# Nanobody substitutions against a TusA-related sulfurtransferase

An aspartate lay in the midst of the site, on a strand leading into a glycine-containing loop, with a helix alongside. It belonged to the target, a TusA-related sulfurtransferase from Micromonospora, and the binder was a nanobody. All structures and binding outcomes described here were computed, not measured.

Target sequence: MQPVHAVVDAGGESWPRVRDVLERHCHRLPPGCVVELLTEDPVVPGEVGAWCAAGGAELLATDETGVPVVLRIRTGGSQHRQWNLED

Starting nanobody: QVQLQESGGGLVQAGGSLRLSCTTSGFTHSIYALSWFRQAPGEEREFVGAIVTSVGYTDYADSVKGRFTISRDNAKNTFYLQMNSLKTEDTAVYYCAKPLFIILLTREKEYNYWGQGTQVTVSS

Co-folded model of the target and the binder:
């Protein structure tokens, strides 16, 4: 089980607020850190997925079996650093 | 309306114990992290402790470590601060606050909800 380094307890916060939090704080974490995000907003999980696919972070897991939805992401999604730490 | 409400404050003799509650309401799910702060008159607000239940994390200020314990009642969406071996310097208004963001290894935190506060007075 991967250790979690930060938690975002987003509740019903909108995607723009959640994105702002992620962008303000994730680059302050060392590459390879795991962030656990908890959200009840039905739009946020898909938006986090898209944000990760666009290079924001690596999506590790999504648990949609209940409320809140729990996502785990890994920091360090820049182009030249993408996946370097995982190899 | 999302709200945090502290309760359980009061007057207690030094060496005594008190349990504060932070009741959460208006959330559609249990919140997974909570911090306690305190503020004495003329002082800055001081971190007391935090719990992040999703990962089993607790952290306490050195001044209260070993004497104070944070816990959660899953059935009631209530967090507790158990305060033992109270000292006169523990006299303060105690606040609970919900982090939106918390880094477990540093002090960097962002809080989106705060309670109104509950007074704790410890007499000698």
């Amino acid at each position: 089980m991967q250790p979690v380094h930060a938690v975002v307890d987003a509740g019903g916060e909108s995607w723009p607020r959640v994105r702002d939090v992620l962008e303000r704080h994730c680059h302050r974490l060392p590459p390879g850190c795991v962030v656990e995000l908890l959200t009840e907003d039905p739009v946020v999980p898909g938006e986090v997925g898209a944000w990760c696919a666009a290079g924001g972070a690596e999506l590790l897991a999504t648990d949609e079996t209940g409320v809140p939805v729990v996502l785990r992401i890994r920091t360090g999604g820049s182009q030249h650093r993408q996946w370097n730490l995982e190899d | 309306q999302v709200q945090l409400q502290e309760s359980g404050g009061g007057l207690v003799q030094a060496g005594g114990s008190l349990r504060l509650s932070c009741t959460t309401s208006g959330f559609t799910h249990s919140i997974y992290a909570l911090s306690w702060f305190r503020q004495a008159p003329g002082e800055e607000r001081e971190f007391v402790g935090a719990i992040v239940t999703s990962v089993g994390y607790t952290d306490y200020a050195d001044s209260v470590k070993g004497r104070f314990t944070i816990s959660r009642d899953n059935a009631k969406n209530t967090f507790y601060l158990q305060m033992n071996s109270l000292k006169t310097e523990d006299t303060a208004v105690y606040y609970c606050a919900k982090p939106l963001f918390i880094i477990l290894l540093t002090r960097e935190k962002e809080y989106n909800y705060w309670g109104q506060g509950t007074q704790v007075t410890v007499s000698s």

Numbering runs sequentially along each chain and follows no antibody scheme. In the starting model, that aspartate, target D9, was paired with K98 of the binder's CDR3. The loop continued along the target strand and reached the helix, while CDR1 met target L38, E40 and P68. Each variant was made from, and compared with, the best design up to that point, called the template.

## K98N

The K98N variant was predicted to bind less strongly than the template. At the base of CDR3, the lysine had formed a salt bridge with target D9 and a hydrogen bond to its backbone. The variant could not be placed reliably, but asparagine is shorter and neutral, so loss of the charge pair was the likely cost. K98 stayed.

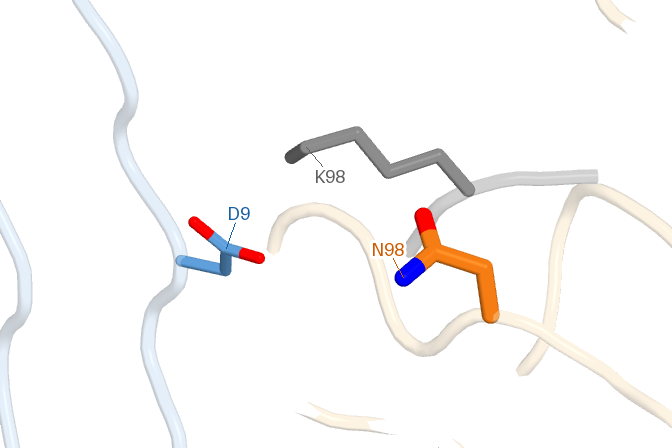
K98N beside target D9, with the old side chain in gray, the new one in orange and the target's residues in blue. Here and below, any dashes link polar atoms that lie close in one sampled model; only those that persist from model to model count as bonds in the text.

## I102E

With I102E, also in CDR3, the modelled binding came out looser. The isoleucine had rested against target V7 while their backbones shared a hydrogen bond. No dependable complex emerged for the glutamate, whose charge presumably made a poor neighbor for a valine. The template was unchanged.

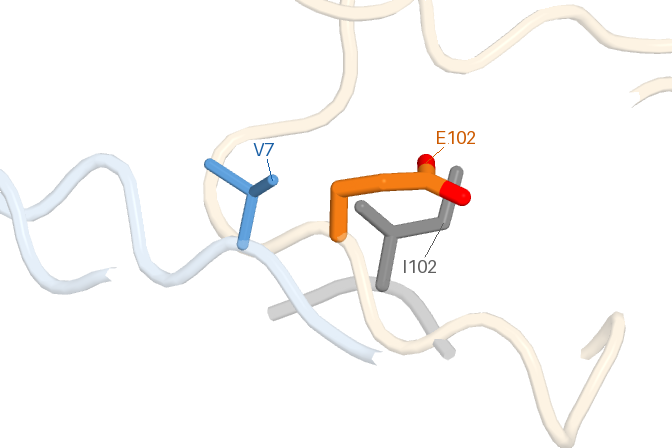
I102E with target V7.

## H29Y

Compared with the template, the binder carrying H29Y showed a large gain in predicted affinity. In CDR1, the histidine had leaned on target P68, whereas the tyrosine lay against target G11, G12 and E40. Glycines leave the backbone exposed, which probably offered a good bed for the larger ring.

The surroundings shifted too: binder A33 gained a backbone hydrogen bond to target D9, binder T28 let go of target E40, and binder K98 packed less closely on D9 while keeping its salt bridge. H29Y was carried forward.

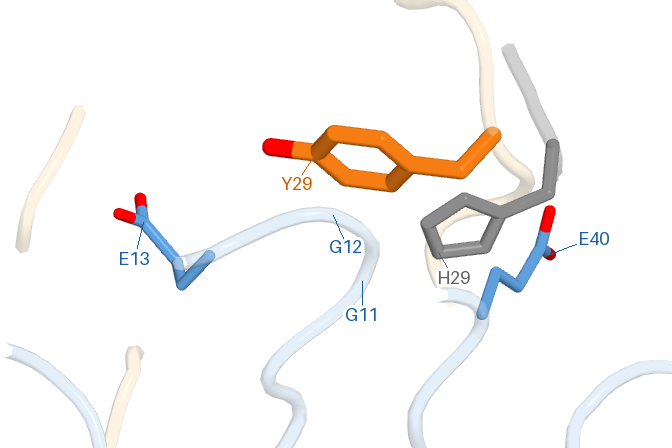
H29Y with target G11, G12, E13 and E40, the old binder superimposed on the new pose.

## S30K

The S30K variant was expected to bind far less strongly than the new template. This CDR1 serine had made a backbone hydrogen bond to target E40. A lysine near a glutamate looks attractive on paper, yet the variant had no convincing binding mode. The long side chain may have disturbed the loop, though the contacts did not establish that. Serine was retained.

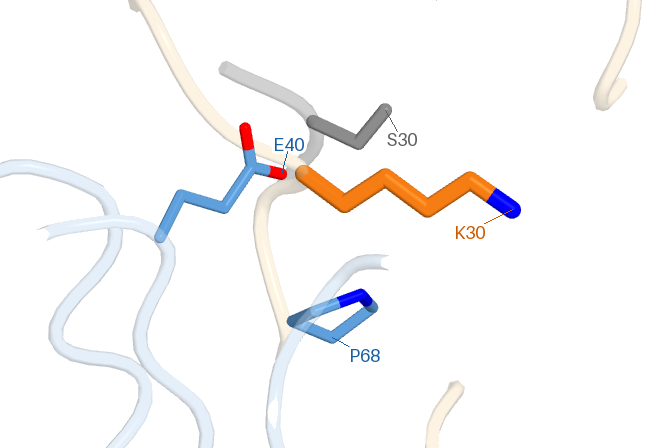
S30K with target E40 and P68, the variant superimposed on the earlier design's pose.

## Y29D

For Y29D, the prediction was a much looser binder. The tyrosine had covered target G11, G12 and E40, and without it the nanobody's placement became uncertain. Aspartate removed the ring and would have brought a negative charge near E40, and either could have hurt. Y29 remained.

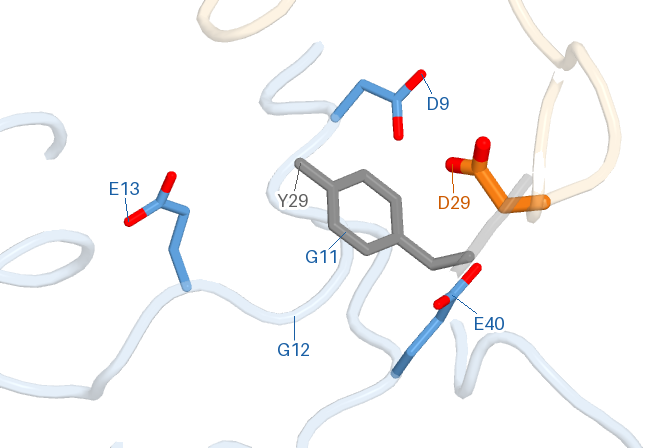
Y29D with target D9, G11, G12, E13 and E40.

## F101H

F101H brought a large loss of computed affinity and was dropped. The CDR3 phenylalanine had sat between target A6 and V8 on the strand and V21 and H25 on the helix. Histidine gave no trustworthy model, and its smaller, polar ring probably suited this largely nonpolar recess poorly.

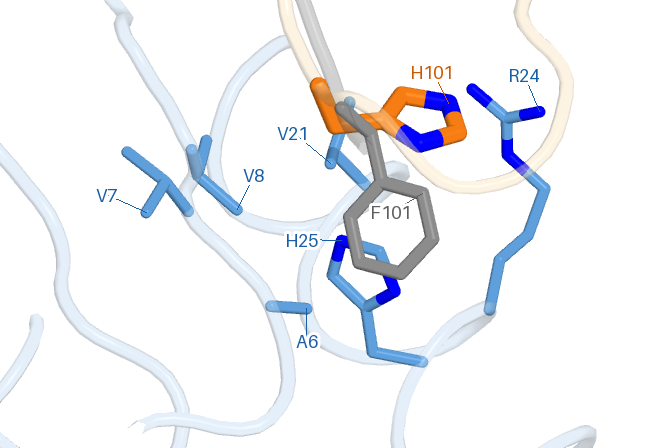
F101H among target A6, V7, V8, V21, R24 and H25.

## I103D

The I103D variant was predicted to bind far more strongly than the template. The CDR3 isoleucine had rested on target L29, while the aspartate formed a hydrogen bond with target H5. Elsewhere, binder Y113 gained a hydrogen bond to target E13, and binder F101 lost its packing against target V8. A small polar group seemed to fit beside the histidine better than a hydrocarbon did. I103D joined H29Y in the template.

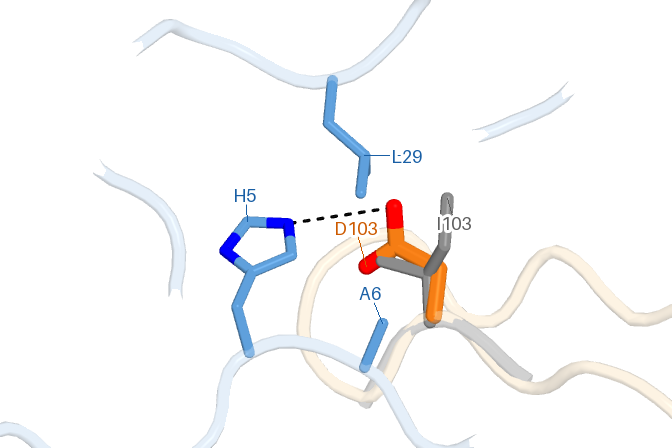
I103D with target H5, A6 and L29.

## I102L

Modelled binding was much looser with I102L. The backbone hydrogen bond to target V7 survived, but binder V55 in CDR2 came away from V7, and binder Y113 lost its bond to target E13. Leucine is about as hydrophobic as isoleucine, so shape was the likelier issue. Branching at the beta carbon favors an extended backbone, and both leucine and the earlier glutamate lack it. I102 was kept.

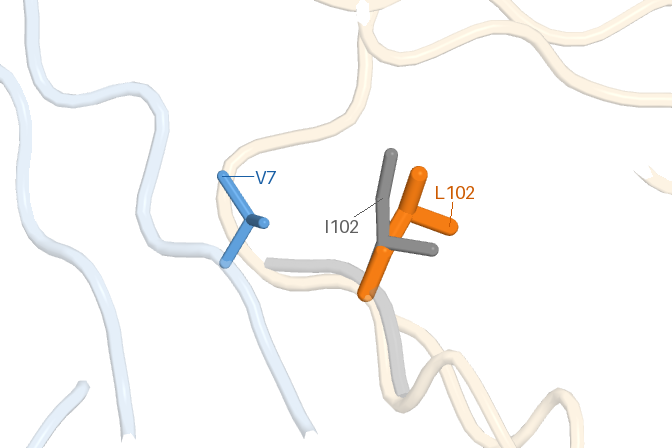
I102L next to target V7.

## Y29F

Relative to the template, Y29F showed essentially no change in predicted affinity. Phenylalanine covered target G11, G12 and E40 just as tyrosine had, suggesting that the ring mattered more than the hydroxyl. The bond from binder Y113 to target E13 disappeared here at no evident cost, making it a weak explanation for the I102L result. The template kept tyrosine.

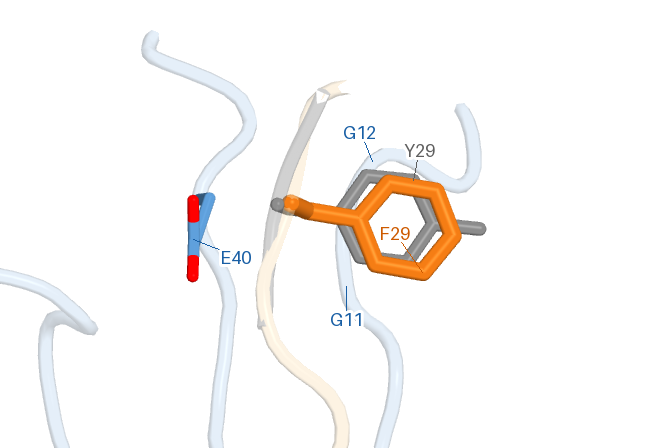
Y29F against target G11, G12 and E40.

## E108W

The E108W variant was computed to bind about as strongly as the template. The CDR3 glutamate had formed a salt bridge with target R28, whereas tryptophan only grazed target H25. Binder F101 and I102 regained packing on target V8 and V7, respectively. Either that compensated or the salt bridge had been worth little. The substitution was not adopted.

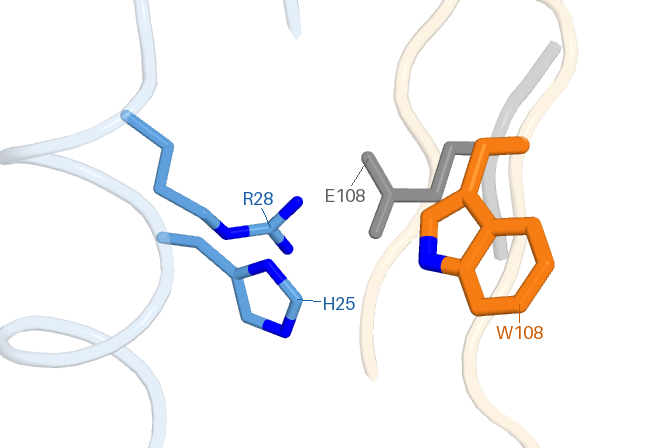
E108W with target H25 and R28.

## F101L

F101L gave a much looser complex in the prediction. In this template the ring had touched target A6 and H25, and leucine reached only H25. Hydrogen bonds from binder E110 to target H25 and from binder Y113 to target E13 also went. Hydrophobicity alone apparently could not replace a broad ring spanning strand and helix, and F101 stayed.

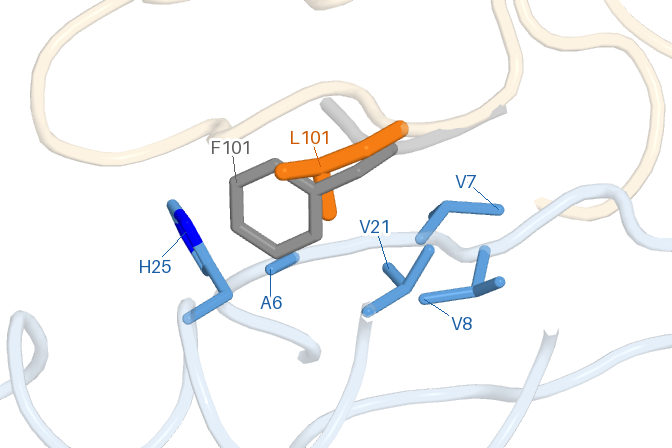
F101L among target A6, V7, V8, V21 and H25.

## L105V

The binder carrying L105V showed no appreciable change in expected affinity. At this position farther along CDR3, valine lay against target H5 as leucine had, so the extra carbon seemed unnecessary. The template retained leucine.

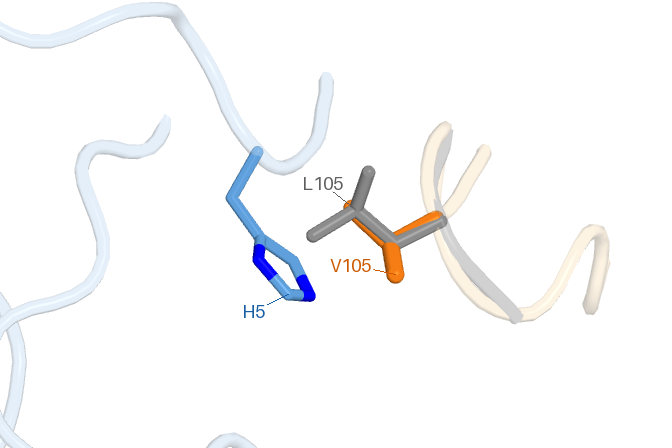
L105V beside target H5.

## A33S

The A33S variant was predicted to bind about as well as the template. The CDR1 backbone kept its hydrogen bond to target D9, and serine exchanged alanine's packing on that residue for another hydrogen bond. Binder I102 also settled against target V7. A hydroxyl must give up water to make such a bond, which may explain the even trade. A33 was kept.

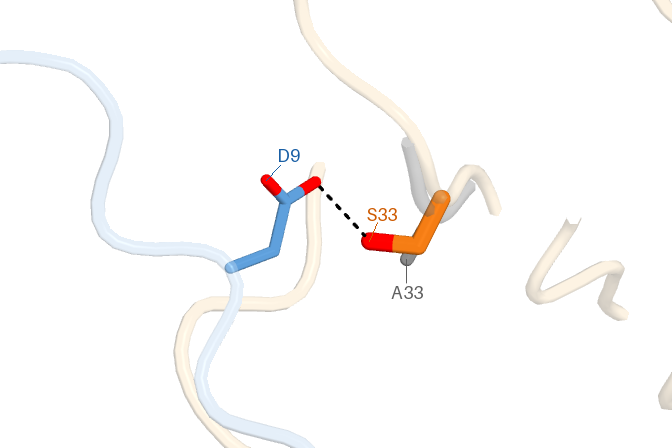
A33S beside target D9.

## L105D

With L105D, modelled binding was on par with the template. Leucine had packed against target H5, which aspartate scarcely reached. Together with L105V, this suggested that the side chain contributed little and could carry a charge without penalty. The template stood.

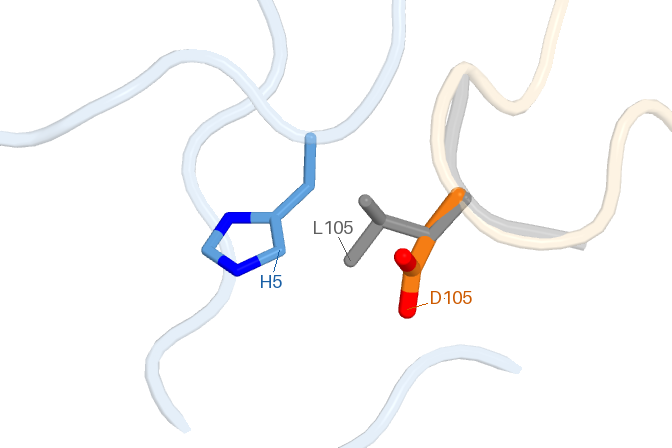
L105D with target H5.

## P99I

Compared with the template, P99I showed a gain in predicted affinity. Both proline and isoleucine merely brushed target D9, so direct contact did not explain it. Farther along CDR3, binder I102 gained packing on target V7, but that had also happened in variants with no benefit. Releasing proline's backbone constraint between binder K98 and L100 may have helped the loop settle. The template became H29Y+P99I+I103D.

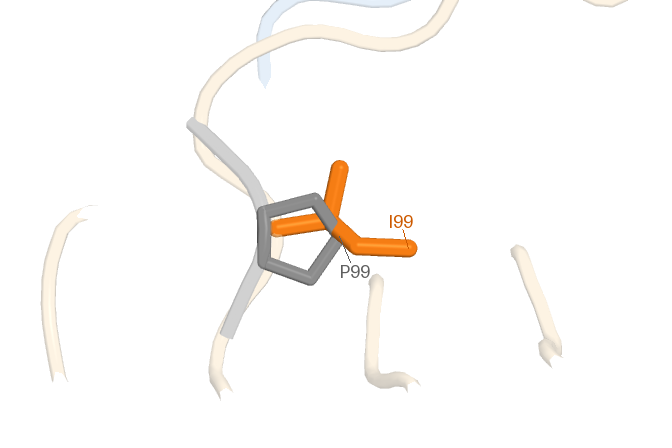
P99I in close-up, with no target residue near enough to be drawn.

## S54R

The S54R variant was expected to bind about as strongly as this template. In CDR2, the serine's hydrogen bond to target E36 became a salt bridge, and contact with target L38 persisted. The cost of ordering and desolvating a long arginine perhaps cancelled the added attraction. Serine stayed.

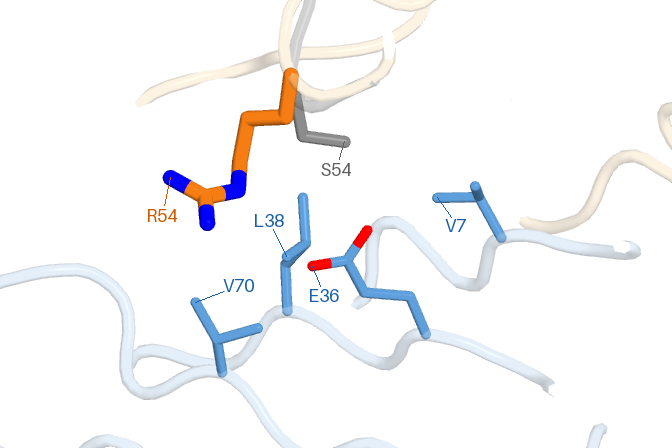
S54R with target V7, E36, L38 and V70.

## Y32I

Y32I came out level with the template in computed binding. The CDR1 isoleucine preserved the backbone hydrogen bond to target D9 and the packing on D9 and L38, but did not reach target P68.

Nearby, binder F27 met target G11, and binder T28 took over from S30 in hydrogen bonding to target E40. Binder Y29 lost target G12, and binder S54 lost target L38. CDR1 appeared to have found a different but equivalent arrangement, and the substitution was not carried forward.

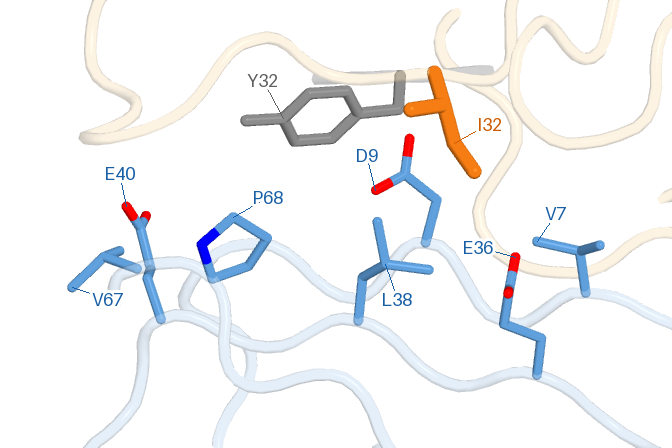
Y32I with target V7, D9, E36, L38, E40, V67 and P68.

## F101V

The binder carrying F101V showed a loss of predicted affinity. Phenylalanine had contacted target A6 and H25, while valine gave up A6 and lay against target V8, V21 and H25. The new contacts evidently did not make up for the ring. Taken with histidine and leucine, this pointed to a need for a side chain both aromatic and nonpolar. F101 was retained.

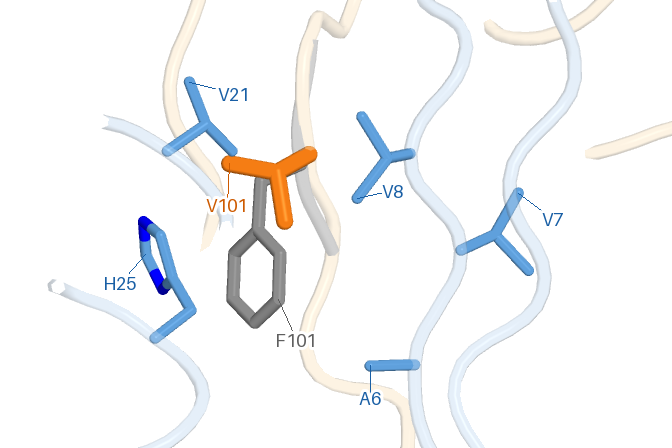
F101V among target A6, V7, V8, V21 and H25.

## D103N

The D103N variant was modelled to bind about as strongly as the template. Asparagine lost the hydrogen bond to target H5 and only skimmed target H5, A6 and L29, while binder F101 picked up target V21 and binder L105 picked up target P30. Neither the charge nor that hydrogen bond therefore seemed essential, and the benefit of I103D may have come mainly from replacing isoleucine with something small and polar. D103 remained.

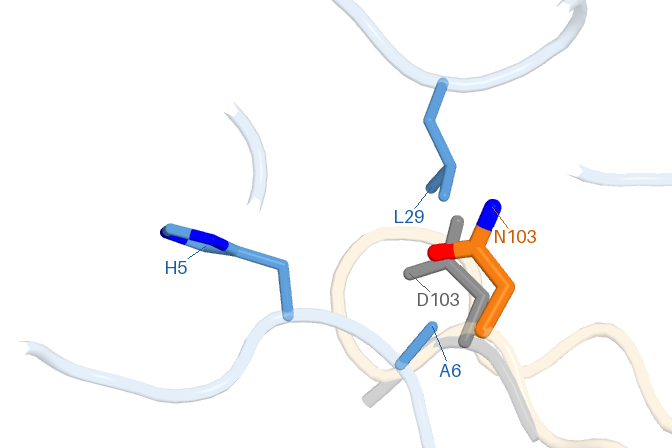
D103N with target H5, A6 and L29.

## H29Y+P99I+I103D

The best design overall carried H29Y+P99I+I103D. It was predicted to bind far more strongly than the starting nanobody, and its interface was modelled with confidence.

Final nanobody: QVQLQESGGGLVQAGGSLRLSCTTSGFTYSIYALSWFRQAPGEEREFVGAIVTSVGYTDYADSVKGRFTISRDNAKNTFYLQMNSLKTEDTAVYYCAKILFIDLLTREKEYNYWGQGTQVTVSS

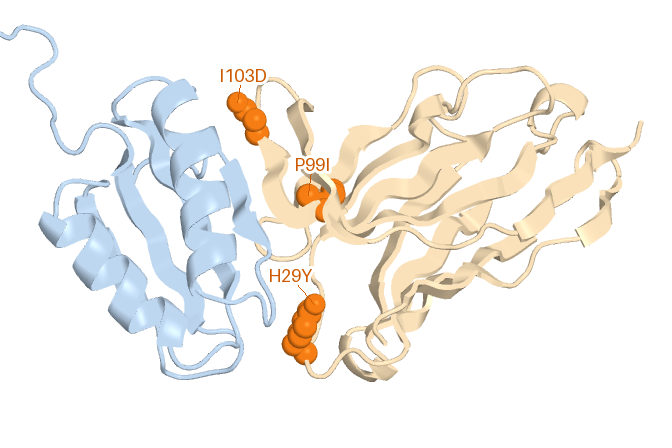
The whole final complex, with the target in pale blue, the binder in pale orange and the side chains that differ from the start as orange spheres.

The predictions favored a binder whose CDR3 ran backbone to backbone along the target, with binder L100, I102 and L104 paired to target D9, V7 and H5. Target D9 was also held by the positive charge of binder K98 and by the CDR1 backbone at positions 32 and 33. On that foundation, the preferred binder side chains were phenylalanine at 101 between strand and helix, isoleucine at 102 over target V7, and tyrosine or phenylalanine at 29 against the target's glycines. Aspartate or asparagine suited 103, and isoleucine did better than proline at 99.

The predictions disfavored asparagine at binder position 98, acidic residues at 29 or 102, lysine at 30, and even seemingly mild replacements at 101 and 102. Binder positions 32, 33, 54, 105 and 108 tolerated the substitutions tried, but a new hydrogen bond or salt bridge there brought no predicted gain.